# Mutating a minibinder against a 2-hydroxyacyl-CoA dehydratase

The target is a protein from Gammaproteobacteria annotated as a 2-hydroxyacyl-CoA dehydratase, and the sequence here may be just one domain of it. Its binding site is mostly helical, mixing greasy side chains with charged and polar ones.

Target sequence: MRYNQVRDLVAWAADFHGRMARQFSDTAKEAESERLQMALDYLASEELRMKTGLEDALADDSEHQKVLNTWFDDASDFPQPPELERLAQYATYDSIDAAMNVSVEAHNALQRLYAYRAEKAAIPESADFFNALAEGHEAEVRRIVSQFEEFSDL

Starting 94-residue minibinder: DMDFEELKKEVSSYKNVSEELKELFKKAVELLMELAKKSKGDEYAKFFIKIMYPWMKRILKRLKKIDSDDKEENEEIKLDLIFAIKALKQMLSQ

The binder's third and fourth helices face a stretch of the target around E34 to R49 and another around R143 to L154. All structures and binding effects here come from a prediction model's assessment of the interface, not from measurement.

Each variant is compared with the parent sequence, the best design up to that point. Residues belong to the binder unless marked as the target's.

## A87L

What happens when A87, which touches target Y42 and Q147, grows into a leucine? Computed binding stays about level, so the parent sequence stands. L87 reaches target M38, but F83 loses its contacts with target Q147, perhaps offsetting the gain.

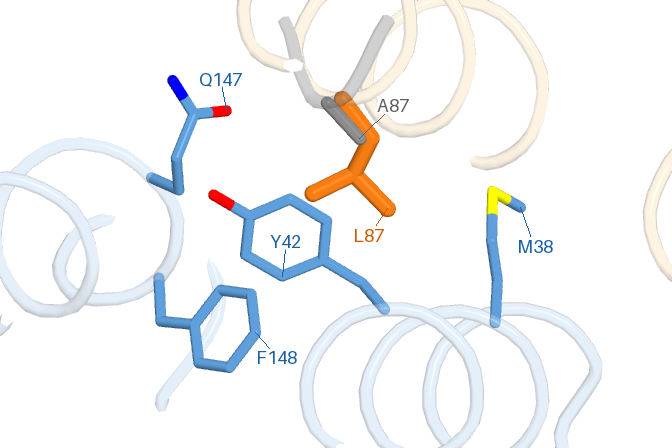
A87L beside target M38, Y42 and Q147, with the old side chain gray, the new one orange and target residues blue. Throughout, dashed lines are the polar contacts of just the one model drawn; the description keeps to bonds found in a majority of the models.

## Y44H and A87L

Y44 lies against target L48 and R49 and makes a backbone hydrogen bond with target S45. What if it becomes histidine, together with A87L?

This variant is predicted to bind better and becomes the parent sequence. H44 keeps the packing without the hydrogen bond, while L87 again reaches target M38. Since A87L alone was neutral, the histidine probably matters, alone or in combination, though its contacts don't reveal why.

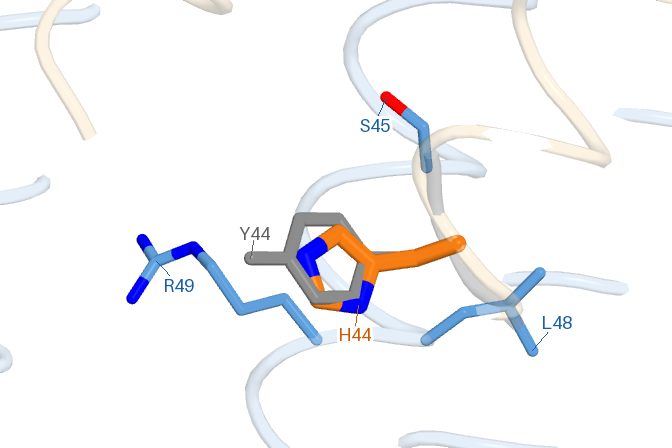
Y44H with target S45, L48 and R49.

## M91I

Can isoleucine stand in for M91, which rests on target Y42? The variant underperforms in silico and is dropped. I91 still touches that tyrosine, but W55 loses a hydrogen bond to the backbone of target E34. A branched side chain may fit less comfortably than flexible methionine.

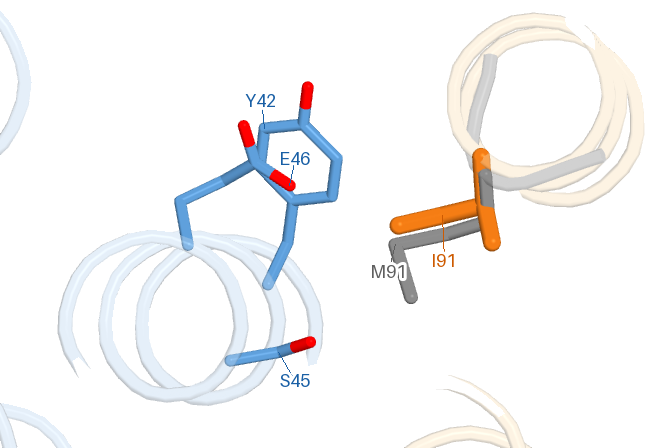
M91I near target Y42, S45 and E46.

## I59F

I59 has no steady contact with the target, so what does a phenylalanine do there? Computed binding goes down. F59 reaches target M38, but M52 loses its contact with that residue, and W55 trades its hydrogen bonds with target E34 for one with target D41. The ring seems to crowd its neighbors.

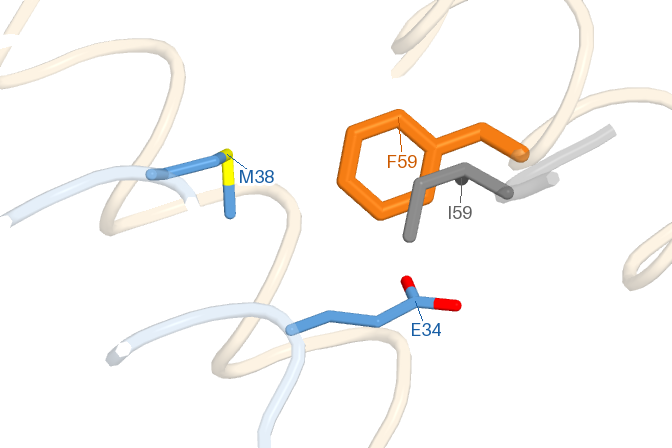
I59F with target E34 and M38.

## R58Q and E76Q

R58 forms a salt bridge with target E34 and a hydrogen bond with target Q37, while E76 pairs with target R35. How does the binder fare with glutamine at both positions?

It is inferior by the score. Q58 hardly reaches its old partners, and Q76 keeps only a hydrogen bond to target R35. R62 picks up a salt bridge with target E34, which apparently cannot make up for the pair of mutations.

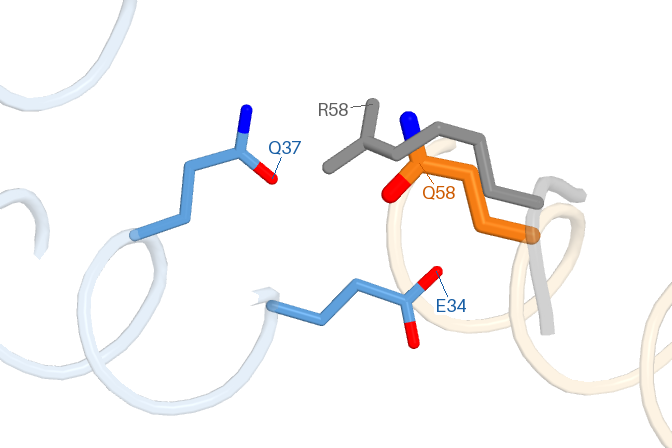
R58Q with target E34 and Q37.

## M91H

Does histidine suit the spot where M91 meets target Y42? This variant is predicted to bind far worse. H91 still touches the tyrosine, so the contacts don't explain the drop. With isoleucine also losing, the position may need a side chain that is both nonpolar and flexible.

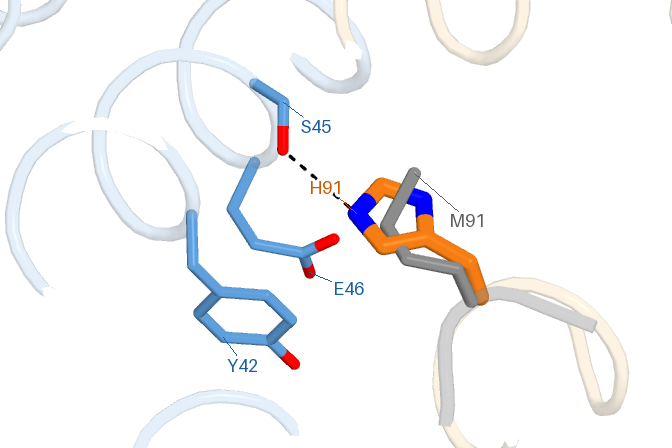
M91H near target Y42, S45 and E46.

## W55S

W55 packs against target E34 and M38 and hydrogen-bonds to both the side chain and backbone of target E34. What follows from shrinking it to serine?

Computed binding goes up, and W55S joins the parent sequence. S55 keeps one hydrogen bond to target E34, which I59 and D80 now also touch. Removing the bulky ring may let both helices settle around the glutamate.

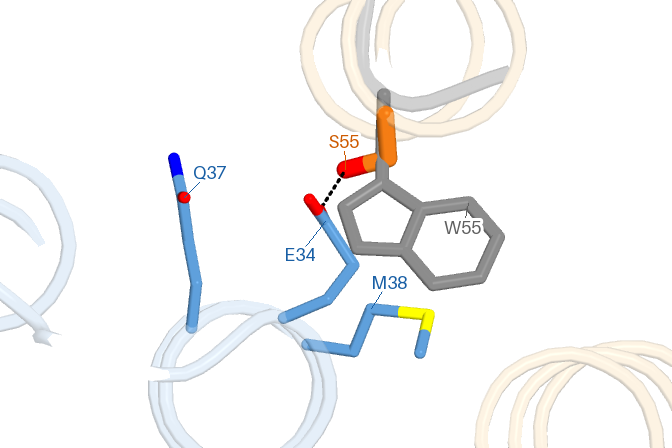
W55S with target E34, Q37 and M38.

## K86L and Q90I

K86 touches target Q147, while Q90 hydrogen-bonds to that residue and lies against target Y42 and R143. What if both turn hydrophobic?

The variant underperforms in silico. L86 moves onto target F151, and I90 loses both the hydrogen bond and the contact with target R143. Those losses could be the cause, but this variant cannot separate the two mutations.

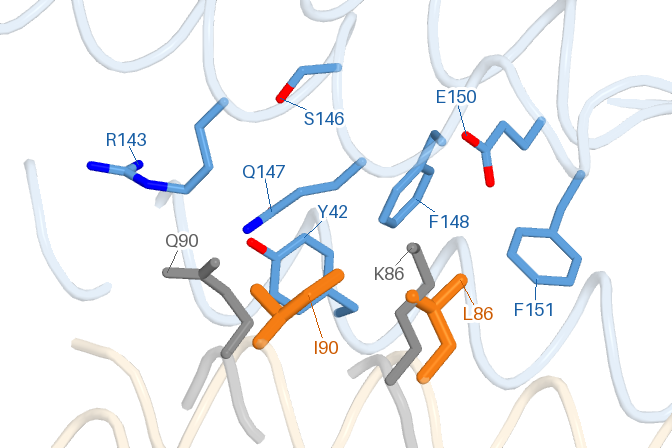
K86L and Q90I with target Y42, R143, Q147 and F151.

## L79E

L79 sits against target R35 and L154. How does a glutamate do in its place? The prediction is for worse binding. E79 touches the arginine without forming a salt bridge and lets go of the leucine. An opposite charge nearby is apparently no substitute for nonpolar packing.

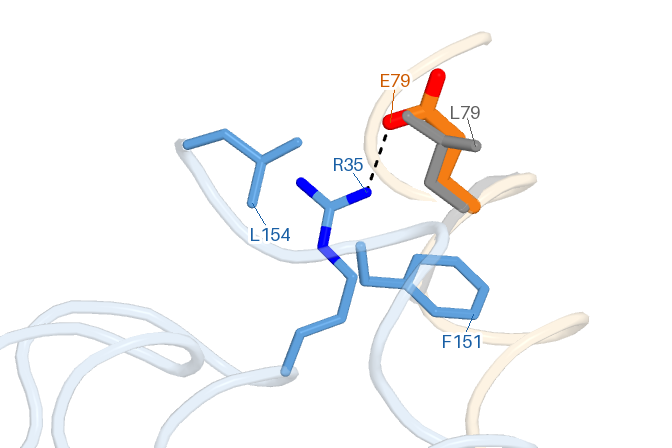
L79E with target R35, F151 and L154.

## H44R and R58A

H44 now rests on target R49, and R58 still bonds with target E34 and Q37. What comes of putting arginine at 44 and alanine at 58?

The result is inferior by the score. R44 gains a salt bridge with target E46 but brings its positive charge close to target R49. A58 scarcely reaches target E34, and S55, I59 and D80 lose their contacts with it too. Either mutation could be responsible.

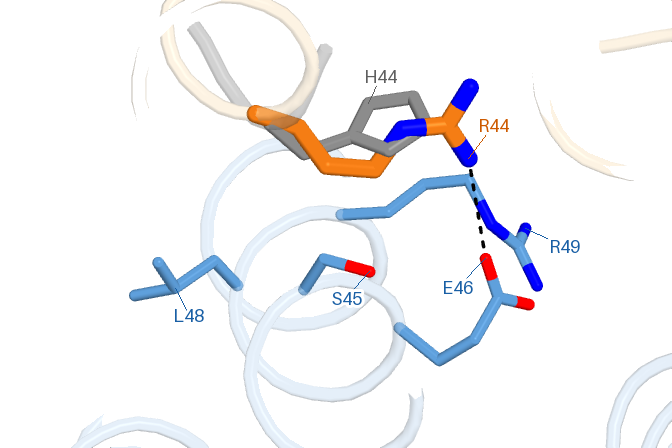
H44R with target S45, E46, L48 and R49.

## I51A

I51 presses against target D41, so what does trimming it to alanine do? The variant outperforms the parent sequence in silico and takes its place. A51 still touches the aspartate, F47 gains contact with target S25 and D41, and S55 meets target M38. The smaller side chain probably lets the third helix sit more snugly.

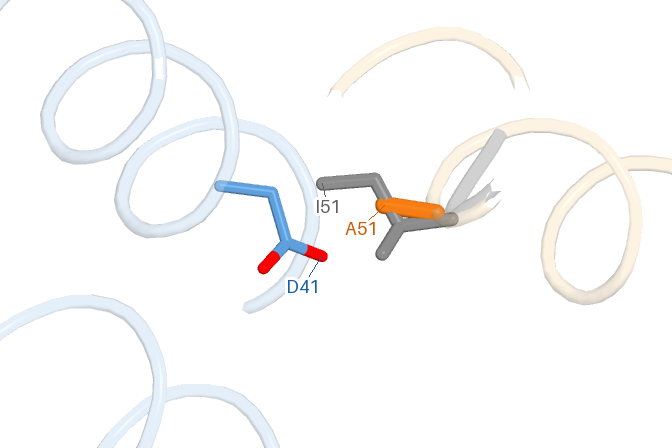
I51A with target D41.

## R58Q

What if R58 alone, the partner of target E34 and Q37, becomes glutamine? Computed binding hardly moves, and the arginine stays. Q58 leans on target E34 while R62 takes over the salt bridge, which may cushion the change. This hints that E76Q contributed to the earlier paired loss, though the parent sequence has since changed.

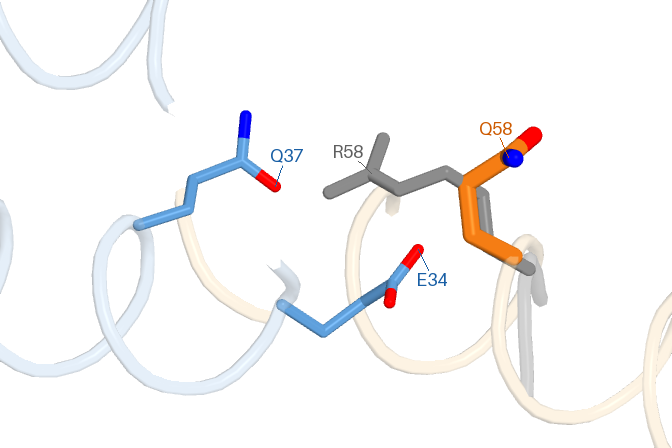
R58Q with target E34 and Q37.

## A51T and Q90E

A51 touches target D41, and Q90 contacts target Y42, R143 and Q147. Do threonine and glutamate make a difference? The variant is about equal by the score and is not kept. Both new residues retain the old contacts, including the hydrogen bond from position 90 to target Q147, probably because their shapes change little.

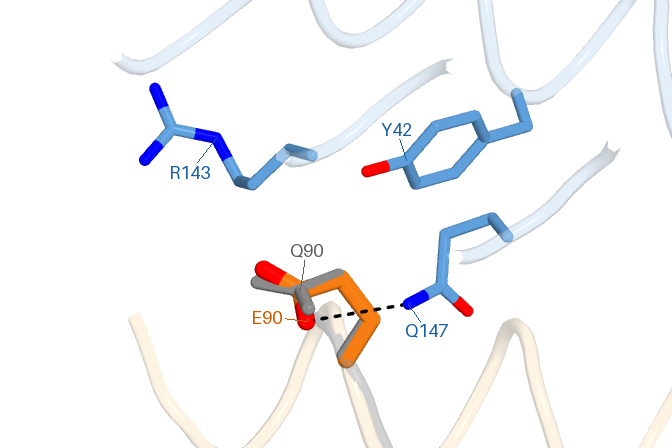
Q90E with target Y42, R143 and Q147.

## K86L

How does leucine alone fare in place of K86, which lies against target Q147? It is predicted to bind about as well, so lysine remains. L86 gains contact with target E150 and F151, while Q90 loses its hydrogen bond to target Q147. That points toward Q90I as the costlier half of the earlier pair, albeit in a different parent sequence.

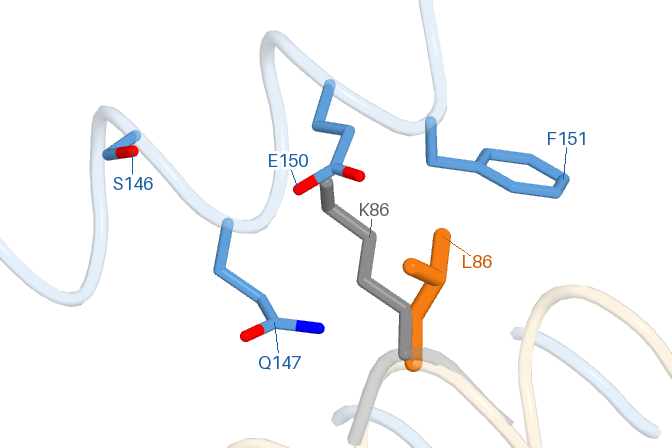
K86L with target Q147, E150 and F151.

## D80Q

D80 touches target E34 and forms a salt bridge with target R35. What happens when glutamine removes its charge? The two designs tie in silico, and aspartate stays. Q80 packs against both target residues, suggesting that this salt bridge is dispensable.

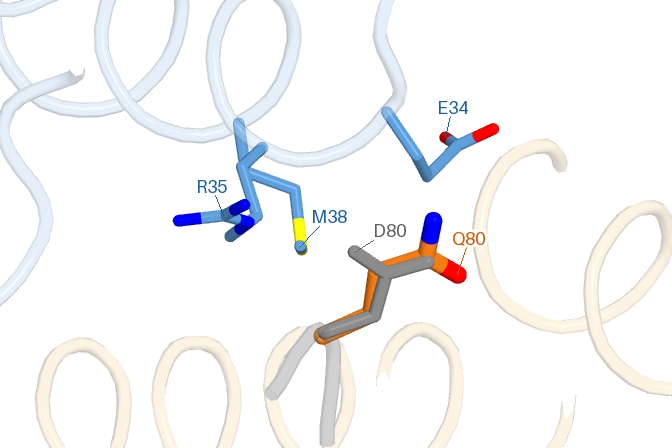
D80Q with target E34, R35 and M38.

## S93A

S93 makes no lasting contact with the target, so does alanine change anything? Computed binding is essentially unchanged, as is the parent sequence. A93 stays clear of the target too.

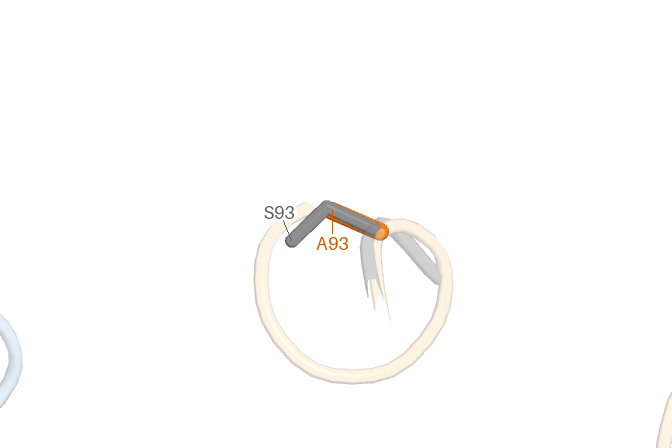
S93A, with no target residue close enough to draw.

## D67K and K86L

D67 sits in a loop without steady target contact, and K86 touches target Q147. What does a charge reversal at 67 do alongside K86L? The variant is on a par by the score and is not adopted. K67 finds no partner, and L86 again reaches target E150 and F151, much as it does alone.

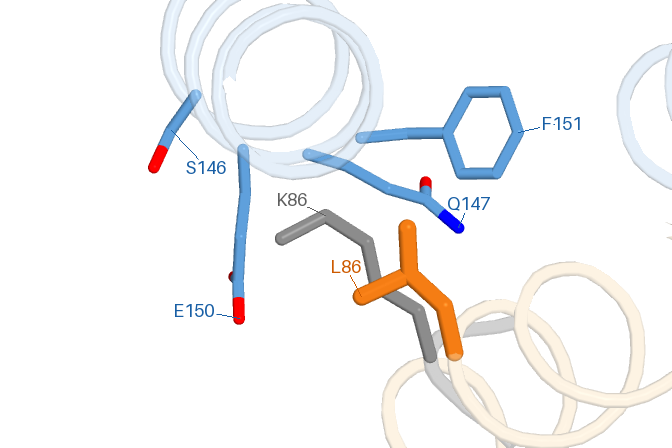
K86L with target Q147, E150 and F151.

## Q94Y

Q94, at the binder's C-terminus, hydrogen-bonds to target E46 and R49. How does tyrosine compare? Predicted binding is about the same, so glutamine is retained. Y94 keeps both bonds and adds one to target R143, but extra contacts at a potentially mobile chain end may count for little.

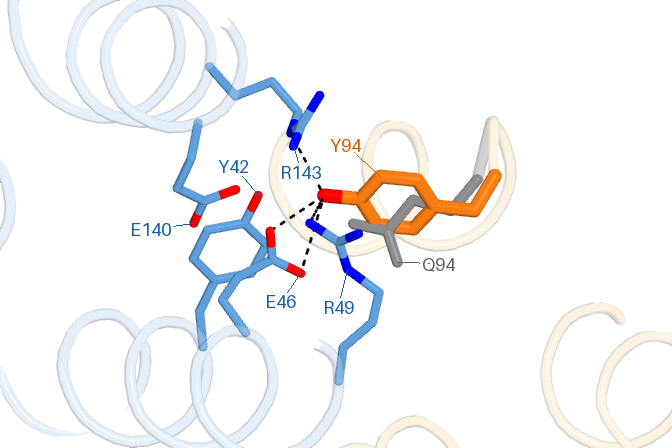
Q94Y with target E46, R49 and R143.

## The overall best design

The best design carries Y44H, I51A, W55S and A87L. It is predicted to bind far better than the starting design, with a confidently modelled interface.

Final sequence: DMDFEELKKEVSSYKNVSEELKELFKKAVELLMELAKKSKGDEHAKFFIKAMYPSMKRILKRLKKIDSDDKEENEEIKLDLIFAIKLLKQMLSQ

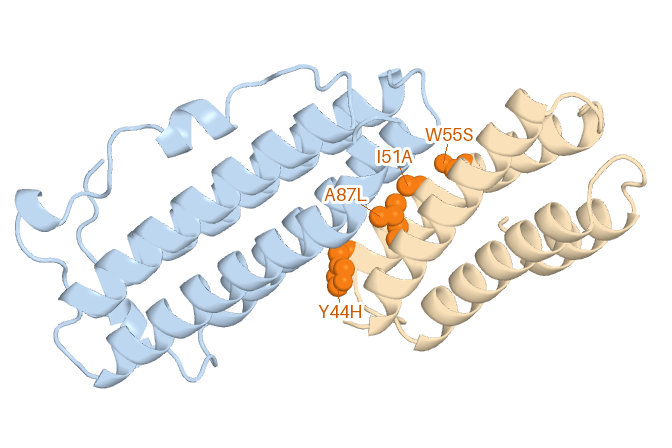
The final complex, with the target pale blue, the binder pale orange and the side chains that differ from the start as orange spheres.

## What this target wants

The predictions favor a nonpolar core. F47 and F48 cover the target helix around D41 to S45, while M52, F83 and L87 gather around target M38. The phenylalanines and M52 were never mutated, so their roles rest on modelled contacts alone. Leucine is preferred over glutamate at 79, and methionine over isoleucine and especially histidine at 91, against target Y42.

Along the third helix, the model favors less bulk: alanine at 51 facing target D41, serine at 55 hydrogen-bonding to target E34 and, in combination with L87, histidine at 44.

Around the edge, it supports keeping polar partners: R58 for target E34, E76 for target R35, and glutamine or glutamate at 90 for target Q147. Positions 80, 86, 93 and 94 tolerate the substitutions tried, as does 58 with glutamine.

The changes to avoid, by these predictions, are a large ring at 59, removing the charges at 58 and 76 together, pairing H44R with R58A, and making both 86 and 90 hydrophobic.